# Designing an antibody against a cupin domain

The target is a Cupin type-2 domain-containing protein from Chloroflexota.

Target sequence: MKVFHLPESVKFDQHRPHAEPLHVDKMGRVLLFGLRPGQTVAEHSAPSSPVYIVVLSGKGIFTGGDGIEHVLGPGAMLVINPDESHAIRALEDALTFVAILHGSPWS

Starting Fv, with heavy (H:) and light (L:) chains each numbered sequentially: VH: EVQLVESGAEVKKPGASVKVSCKASGYTFTSHGITWVRQAPGQGLEWMGWITASYSITNYAQRLQGRVTMTTDTSTSTAYMELRSLRSDDTAVYYCARIVPDSRDKSNSWFDPWGQGTLVTVSS VL: DIQMTQSPSSLSASVGDRVTITCRASQSISNKLNWYQQKPGKAPKLLISAASRLQSGVPSRFSGSGSGTDFTLTISSLQPDDFATYYCQQNSTIRFTFGQGTKLEIK

Here is the predicted structure of the unmutated complex.
Amino acid sequence: MKVFHLPESVKFDQHRPHAEPLHVDKMGRVLLFGLRPGQTVAEHSAPSSPVYIVVLSGKGIFTGGDGIEHVLGPGAMLVINPDESHAIRALEDALTFVAILHGSPWS
Amino acid sequence: EVQLVESGAEVKKPGASVKVSCKASGYTFTSHGITWVRQAPGQGLEWMGWITASYSITNYAQRLQGRVTMTTDTSTSTAYMELRSLRSDDTAVYYCARIVPDSRDKSNSWFDPWGQGTLVTVSS
Amino acid sequence: DIQMTQSPSSLSASVGDRVTITCRASQSISNKLNWYQQKPGKAPKLLISAASRLQSGVPSRFSGSGSGTDFTLTISSLQPDDFATYYCQQNSTIRFTFGQGTKLEIK
Repeated sequence: MKVFHLPESVKFDQHRPHAEPLHVDKMGRVLLFGLRPGQTVAEHSAPSSPVYIVVLSGKGIFTGGDGIEHVLGPGAMLVINPDESHAIRALEDALTFVAILHGSPWS
Repeated sequence: EVQLVESGAEVKKPGASVKVSCKASGYTFTSHGITWVRQAPGQGLEWMGWITASYSITNYAQRLQGRVTMTTDTSTSTAYMELRSLRSDDTAVYYCARIVPDSRDKSNSWFDPWGQGTLVTVSS
Repeated sequence: DIQMTQSPSSLSASVGDRVTITCRASQSISNKLNWYQQKPGKAPKLLISAASRLQSGVPSRFSGSGSGTDFTLTISSLQPDDFATYYCQQNSTIRFTFGQGTKLEIK
């Protein structure tokens, strides 16, 4: 059993989003994202897995395959379908969220 | 045709660092991981670690933890392996290889293709 | 980490011989075993995946068997091109490990 205190584990990079791998194995990935204000995770997809996201702090714009922008803050959870294109942008405050994916890191 | 082309041979002194490059072509670089494997003269293969290109997630062999850093540059489809605080027993050929998940059973994987190998010689 | 032990470390054989190389895992790895061939000065080449599946272009004289902890690579009738070093590699975890290798030499 591994225990994480998520607010204390978050890291940021000055120039780009930081993805901290809290746990990685053949069955799944648990990533802790830290975005400084205005940083973006560029549009991409995860073809073999849904992406489960829980927002921890700050607010961001989350855009899925339908192009609809959702402004989400702490306590929001979303499910991105396998192969669904998505993008994320931090607003005025640093945005932190956890992302969980199935399968190995190269699947 | 998928290819991995590594940088040229290097000669280093103990205590220095080396950074080997591995340029990928013929596939979507962000769709696979890159692993590094080394082979000392007359010895077997030693897995060093891997990196995913999409999020730069790494995993390093325990023996090398603290001395190795793997990175990628997606704009040039290039992976890098840096080994610090070199010792004479770090003399080896350093291979990069692409990690390929089995399309029939994604819990299975292998390394294909491999780079041509980069000889790093550490001598005083 | 999972230790992989190959036997023998080296082997002398003649063209036409049947050759058997074994690999043992320190814990069960199901069928998550690959075999590679390496010739001097060259990168390793994948021969067999999933313990028994021949890769495209690999001669049918090569075969693999086993599951769990004990695995075998067999060359049914040795050819001059088969003198090389052979490595098993587990992929049951994302922390890959290789056997020590088996050098196959001309008698």

All structures and binding outcomes here are computed predictions, not laboratory measurements.

## The loops beside target K26

What does L:S92->A + L:T93->I do to the starting design?

Predicted binding stays about the same. Both CDR-L3 residues originally just graze target K26. L:A92 makes a backbone hydrogen bond to it, while L:I93 has no lasting contact. The starting design remains the current lead.

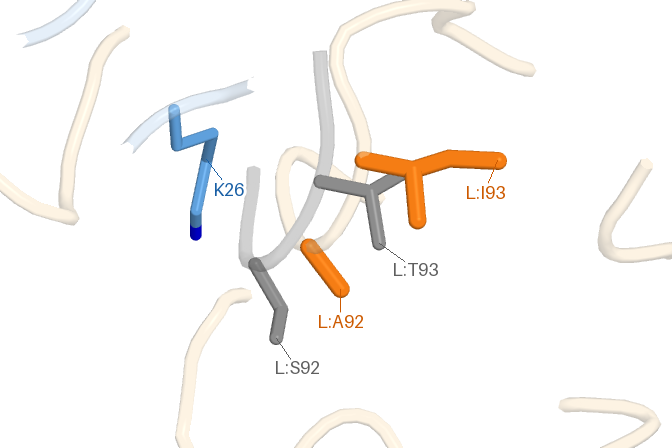
L:S92->A + L:T93->I beside target K26, with old side chains gray, new ones orange and target residues blue. Each close-up shows one of several predicted models, with close polar atoms joined by dashes; some don't hold up in repeat predictions, and the text doesn't count them.

How does H:S107->D + L:S92->A compare?

It is level in silico and is not kept. H:D107 in CDR-H3 retains serine's hydrogen bond to target K26, which runs through backbone and so need not depend on the side chain. L:A92 only brushes K26 this time.

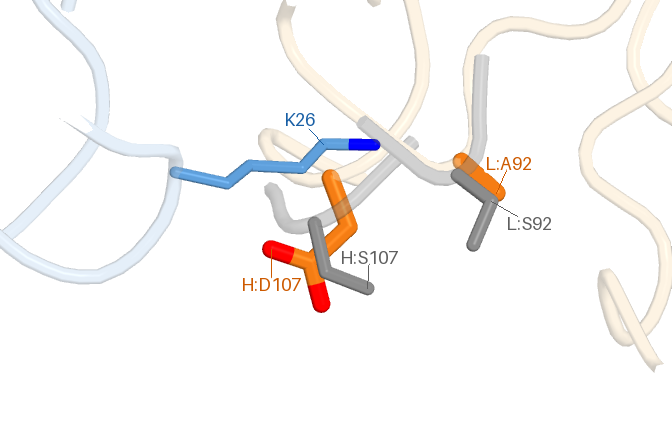
H:S107->D + L:S92->A near target K26.

## Around target W106

What follows from H:W50->F + L:I94->L?

A large predicted loss follows, with no reliable bound structure. In the current lead, H:W50 in CDR-H2 rests against target V24, P105 and W106, and L:I94 against V24, D25, K26 and W106. Both replacements remain hydrophobic, so size and branching probably matter.

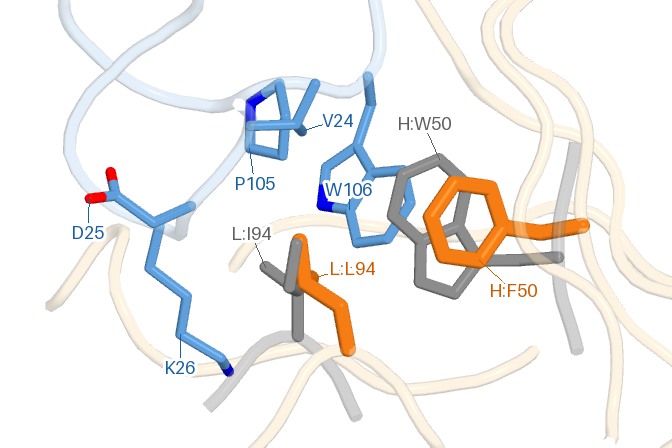
H:W50->F + L:I94->L with target V24, D25, K26, P105 and W106.

How does H:G33->K + L:F96->G fare?

It is predicted to bind far worse, and cannot be placed confidently. H:G33 in CDR-H1 skims target W106, while L:F96 in CDR-L3 lies against it. Lysine may crowd the tryptophan, and glycine removes an aromatic partner.

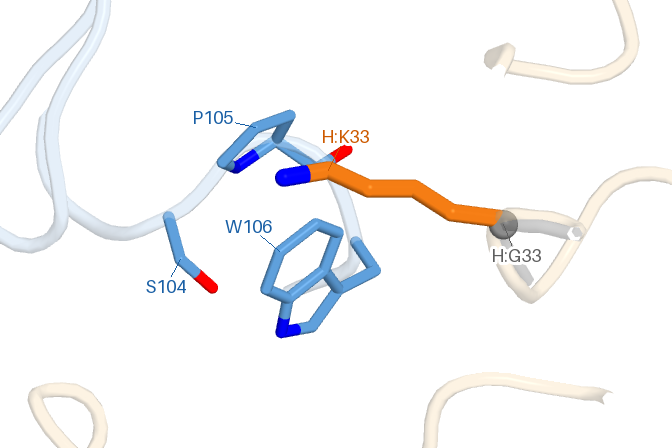
H:G33->K, laid onto the earlier design's pose, with target S104, P105 and W106.

What about L:I94->V + L:F96->Y?

This variant greatly underperforms in silico, leaving its position uncertain. Both original residues touch target W106. Losing a methyl group could leave a gap, and adding a hydroxyl could bury a polar group, but this trial cannot separate them.

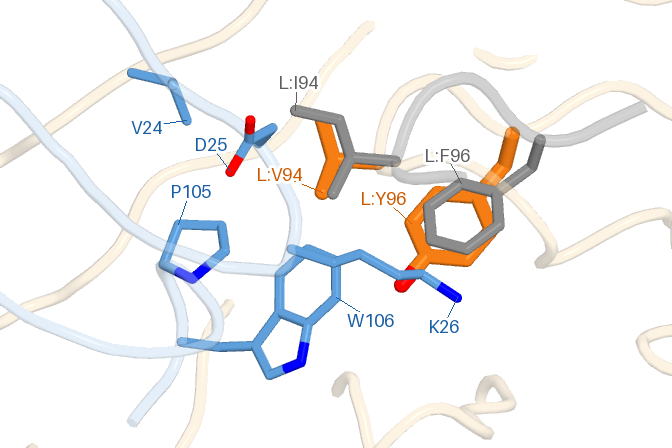
L:I94->V + L:F96->Y with target V24, D25, K26, P105 and W106.

Where does H:G33->W + H:W50->V + L:S92->E + L:F96->I lead?

It is expected to be a much weaker binder, with no dependable complex. Two aromatic partners of target W106 disappear, and a charge arrives near K26. The new tryptophan at H:33 apparently cannot compensate.

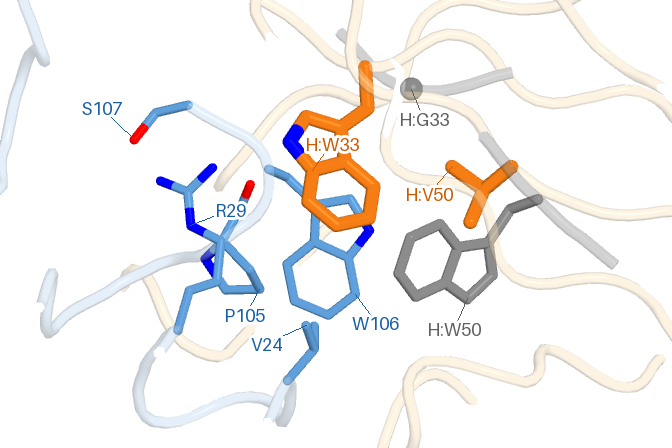
H:G33->W + H:W50->V with target V24, R29, P105, W106 and S107.

What is the effect of H:G33->S + H:I99->L?

The predicted loss is large, and the binding mode is unresolved. H:I99 in CDR-H3 is another partner of target W106. Neither replacement is drastic, suggesting little tolerance for added or rearranged atoms here. The starting design is still the current lead.

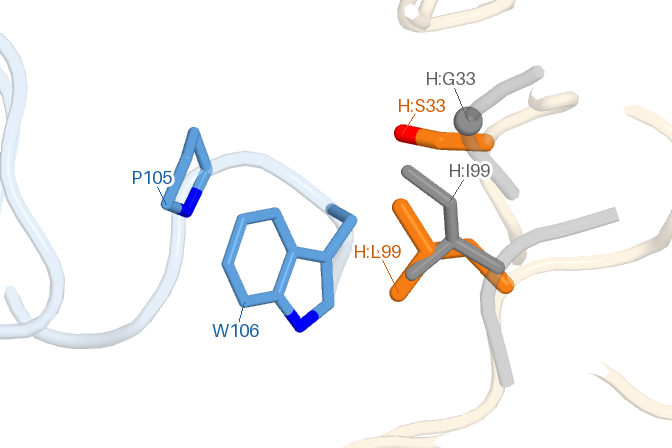
H:G33->S + H:I99->L beside target P105 and W106.

## CDR-H2 and CDR-H3

How does H:T52->D + H:I57->L perform?

It underperforms in silico and is dropped. H:52 still meets target P105, H:57 still meets P21 and L31, and H:Y55 even gains target L101. These contacts do not explain the loss, though a charge beside nonpolar proline may be costly.

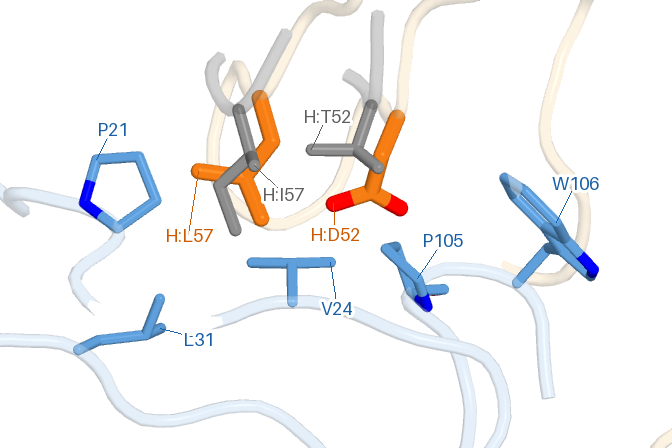
H:T52->D + H:I57->L with target P21, V24, L31, P105 and W106.

What happens with H:S54->L + H:Y55->F?

The pair brings a predicted gain and becomes the current lead. H:L54 leans on target H44, where serine had no stable contact. H:F55 gives up tyrosine's hydrogen bond to H44 and its contact with L31, still touches F33 and H44, and reaches A19 and V41. This largely nonpolar patch seems to favor hydrophobic packing.

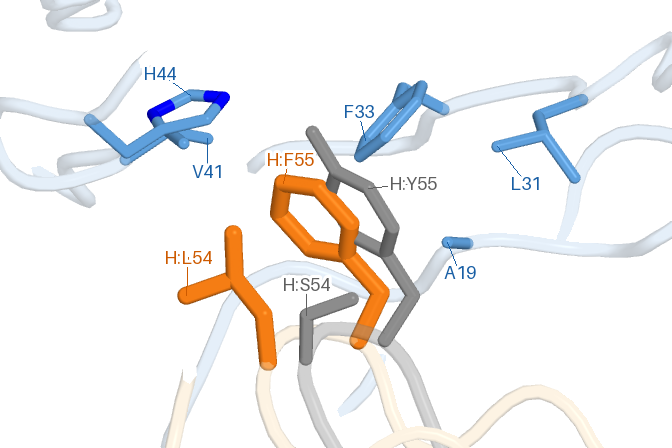
H:S54->L + H:Y55->F with target A19, L31, F33, V41 and H44.

What does H:P101->V + H:K106->R change?

The variant is predicted to bind better, and both CDR-H3 replacements carry forward. H:V101 contacts target W106, as proline did. H:R106 keeps lysine's hydrogen bond to target S48 and also rests against it, perhaps helped by its broad, flat tip.

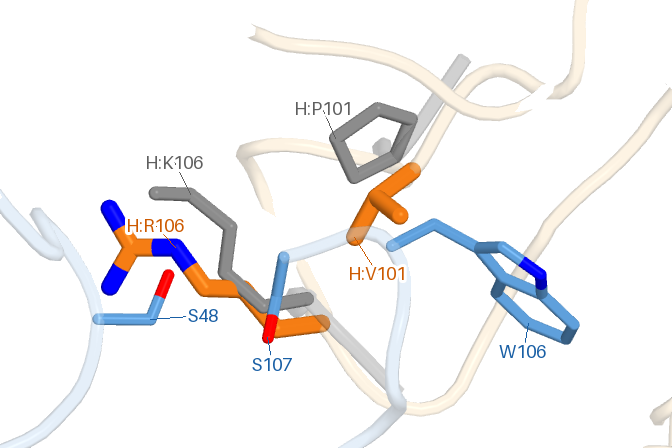
H:P101->V + H:K106->R with target S48, W106 and S107.

How does H:F55->Y + L:T93->D compare with the current lead?

It is expected to be a weaker binder and is set aside. Tyrosine recovers the hydrogen bond to target H44 but loses V41. L:D93 stays as marginal to K26 as threonine was, so H:55 is the likelier cause.

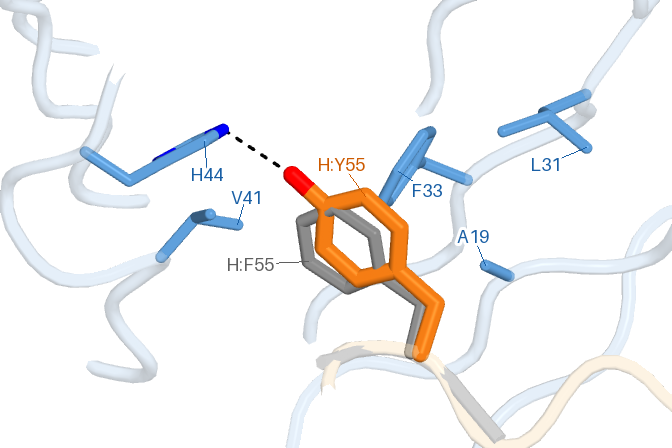
H:F55->Y with target A19, L31, F33, V41 and H44.

## Across both chains

What comes of H:I57->W + H:I99->L + L:N91->D + L:I94->F?

The result is a large predicted loss, without a trustworthy complex. In the current lead, H:I57 covers target A19, P21 and L31, H:I99 and L:I94 flank W106, and L:N91 forms a backbone hydrogen bond with K26. Two bulky rings may not fit, though no single replacement can be blamed.

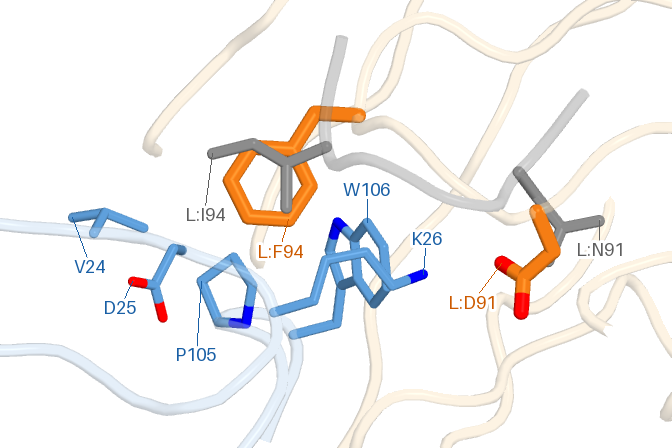
L:N91->D + L:I94->F with target V24, D25, K26, P105 and W106.

How does H:F55->Y + H:V101->P fare?

It is predicted to bind worse. Tyrosine again hydrogen-bonds to target H44 and misses V41, while proline keeps W106. Elsewhere, H:I57 loses A19, H:S109 loses W106 and L:I94 loses P105. Both trials restoring tyrosine point toward phenylalanine, although neither isolates it.

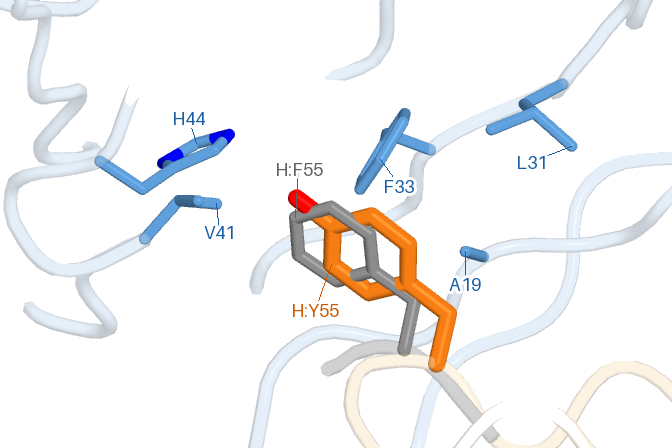
H:F55->Y beside target A19, L31, F33, V41 and H44.

What does H:S31->A + H:I57->E do?

It underperforms by a wide margin in silico. H:31 in CDR-H1 hardly reaches target W106 either way. H:E57 keeps L31 and forms a salt bridge with R29, but abandons A19 and P21. The ion pair seems a poor exchange for hydrophobic cover.

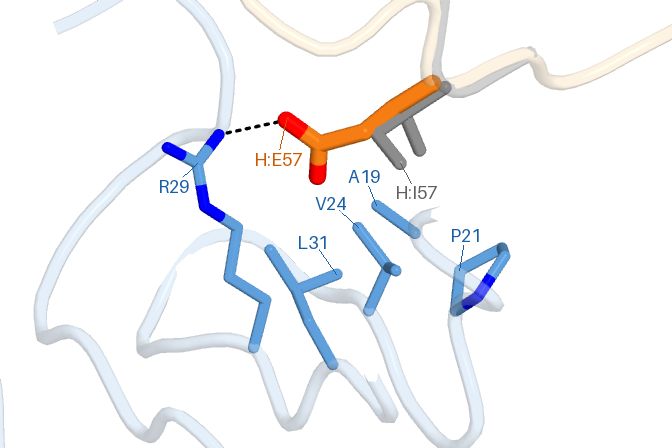
H:I57->E with target A19, P21, V24, R29 and L31.

What about H:G33->Y + H:I57->Y?

Predicted binding is far worse, and no convincing arrangement emerges. The rings may be too large for glycine's place beside target W106 and isoleucine's against A19, P21 and L31.

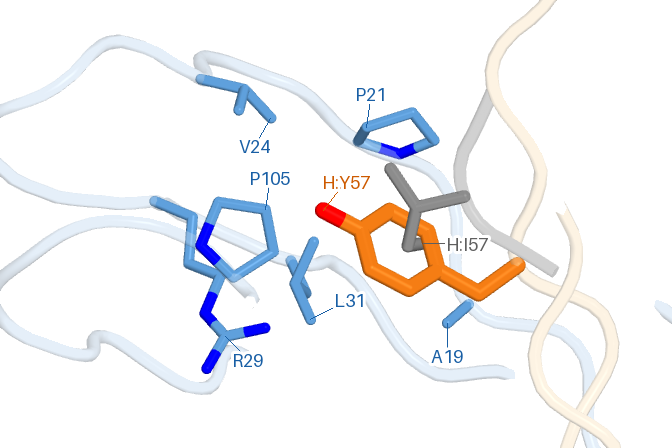
H:I57->Y with target A19, P21, V24, R29, L31 and P105.

How does H:V101->P + H:R106->K + H:S107->D + L:S92->A perform?

There is no clear predicted change, so the current lead stands. H:K106 loses hold of target S48, H:S109 loses W106 and L:I94 loses P105. H:P101 keeps W106, H:D107 keeps the backbone bond to K26, and L:A92 remains peripheral. The contacts do not explain the tie, which leaves the value of H:V101 and H:R106 less certain.

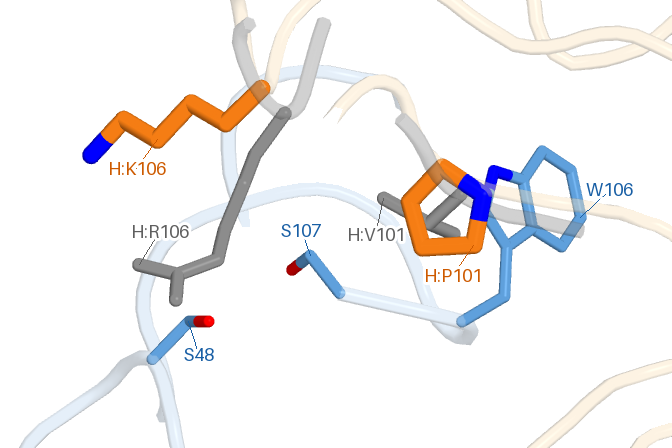
H:V101->P + H:R106->K with target S48, W106 and S107.

What follows from H:I57->V + H:I99->Y + L:S92->Q + L:I94->W?

This is expected to be a far weaker binder, with no credible placement. Besides lengthening L:92 near target K26, it shrinks the isoleucine over L31 and swaps the two beside W106 for large rings, probably spoiling a close fit.

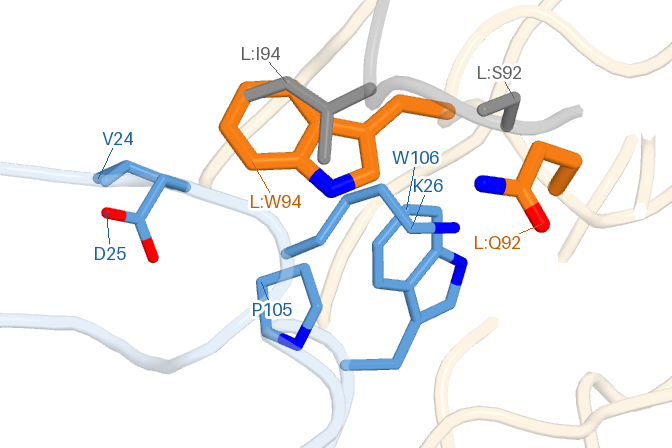
L:S92->Q + L:I94->W with target V24, D25, K26, P105 and W106.

What is the effect of H:S56->N + H:S107->E + H:S109->A + L:N91->D?

The variant outperforms the current lead in silico and replaces it. L:D91 adds a salt bridge to target K26, and both it and H:E107 retain their backbone hydrogen bonds there. H:A109 touches W106 as serine did, and H:56 stays out of steady contact. The salt bridge is a plausible contributor, but L:D91 also appeared in an earlier large predicted loss and is never tested alone.

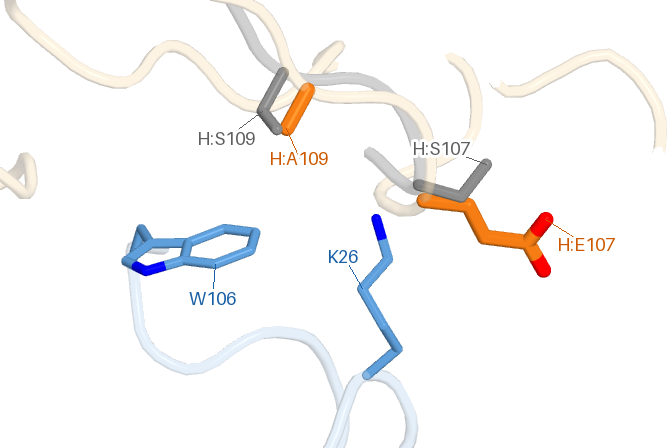
H:S107->E + H:S109->A with target K26 and W106.

## The interface as a whole

That variant is the best overall, predicted to bind far better than the start, with a confidently modelled interface. It carries H:S54->L + H:Y55->F + H:S56->N + H:P101->V + H:K106->R + H:S107->E + H:S109->A + L:N91->D.

Final sequence: VH: EVQLVESGAEVKKPGASVKVSCKASGYTFTSHGITWVRQAPGQGLEWMGWITALFNITNYAQRLQGRVTMTTDTSTSTAYMELRSLRSDDTAVYYCARIVVDSRDRENAWFDPWGQGTLVTVSS VL: DIQMTQSPSSLSASVGDRVTITCRASQSISNKLNWYQQKPGKAPKLLISAASRLQSGVPSRFSGSGSGTDFTLTISSLQPDDFATYYCQQDSTIRFTFGQGTKLEIK

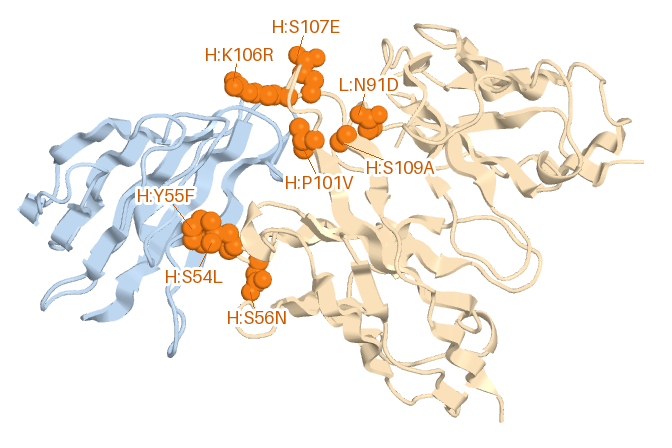
The final complex, with the target pale blue, the binder pale orange and side chains that differ from the start as orange spheres.

The predictions favor a close-fitting hydrophobic cradle for target P105 and W106: aromatic H:W50 and L:F96, branched H:I99, H:V101 and L:I94, small H:A109, uncharged H:T52 and glycine at H:33. Every trial altering H:G33, H:W50, H:I99, L:I94 or L:F96 gives a large predicted loss, though always with several replacements at once.

On the target's strands, they favor nonpolar H:F55 against A19, F33 and V41 and H:I57 against A19, P21 and L31, with H:L54 beside H44 in a loop. Charge appears to suit other loop sites: acidic L:D91 and H:E107 at target K26 and, less certainly, H:R106 at S48.

The predictions argue against crowding or reshaping the W106 cradle, and against trading hydrophobic contact at H:55 or H:57 for a hydrogen bond or salt bridge.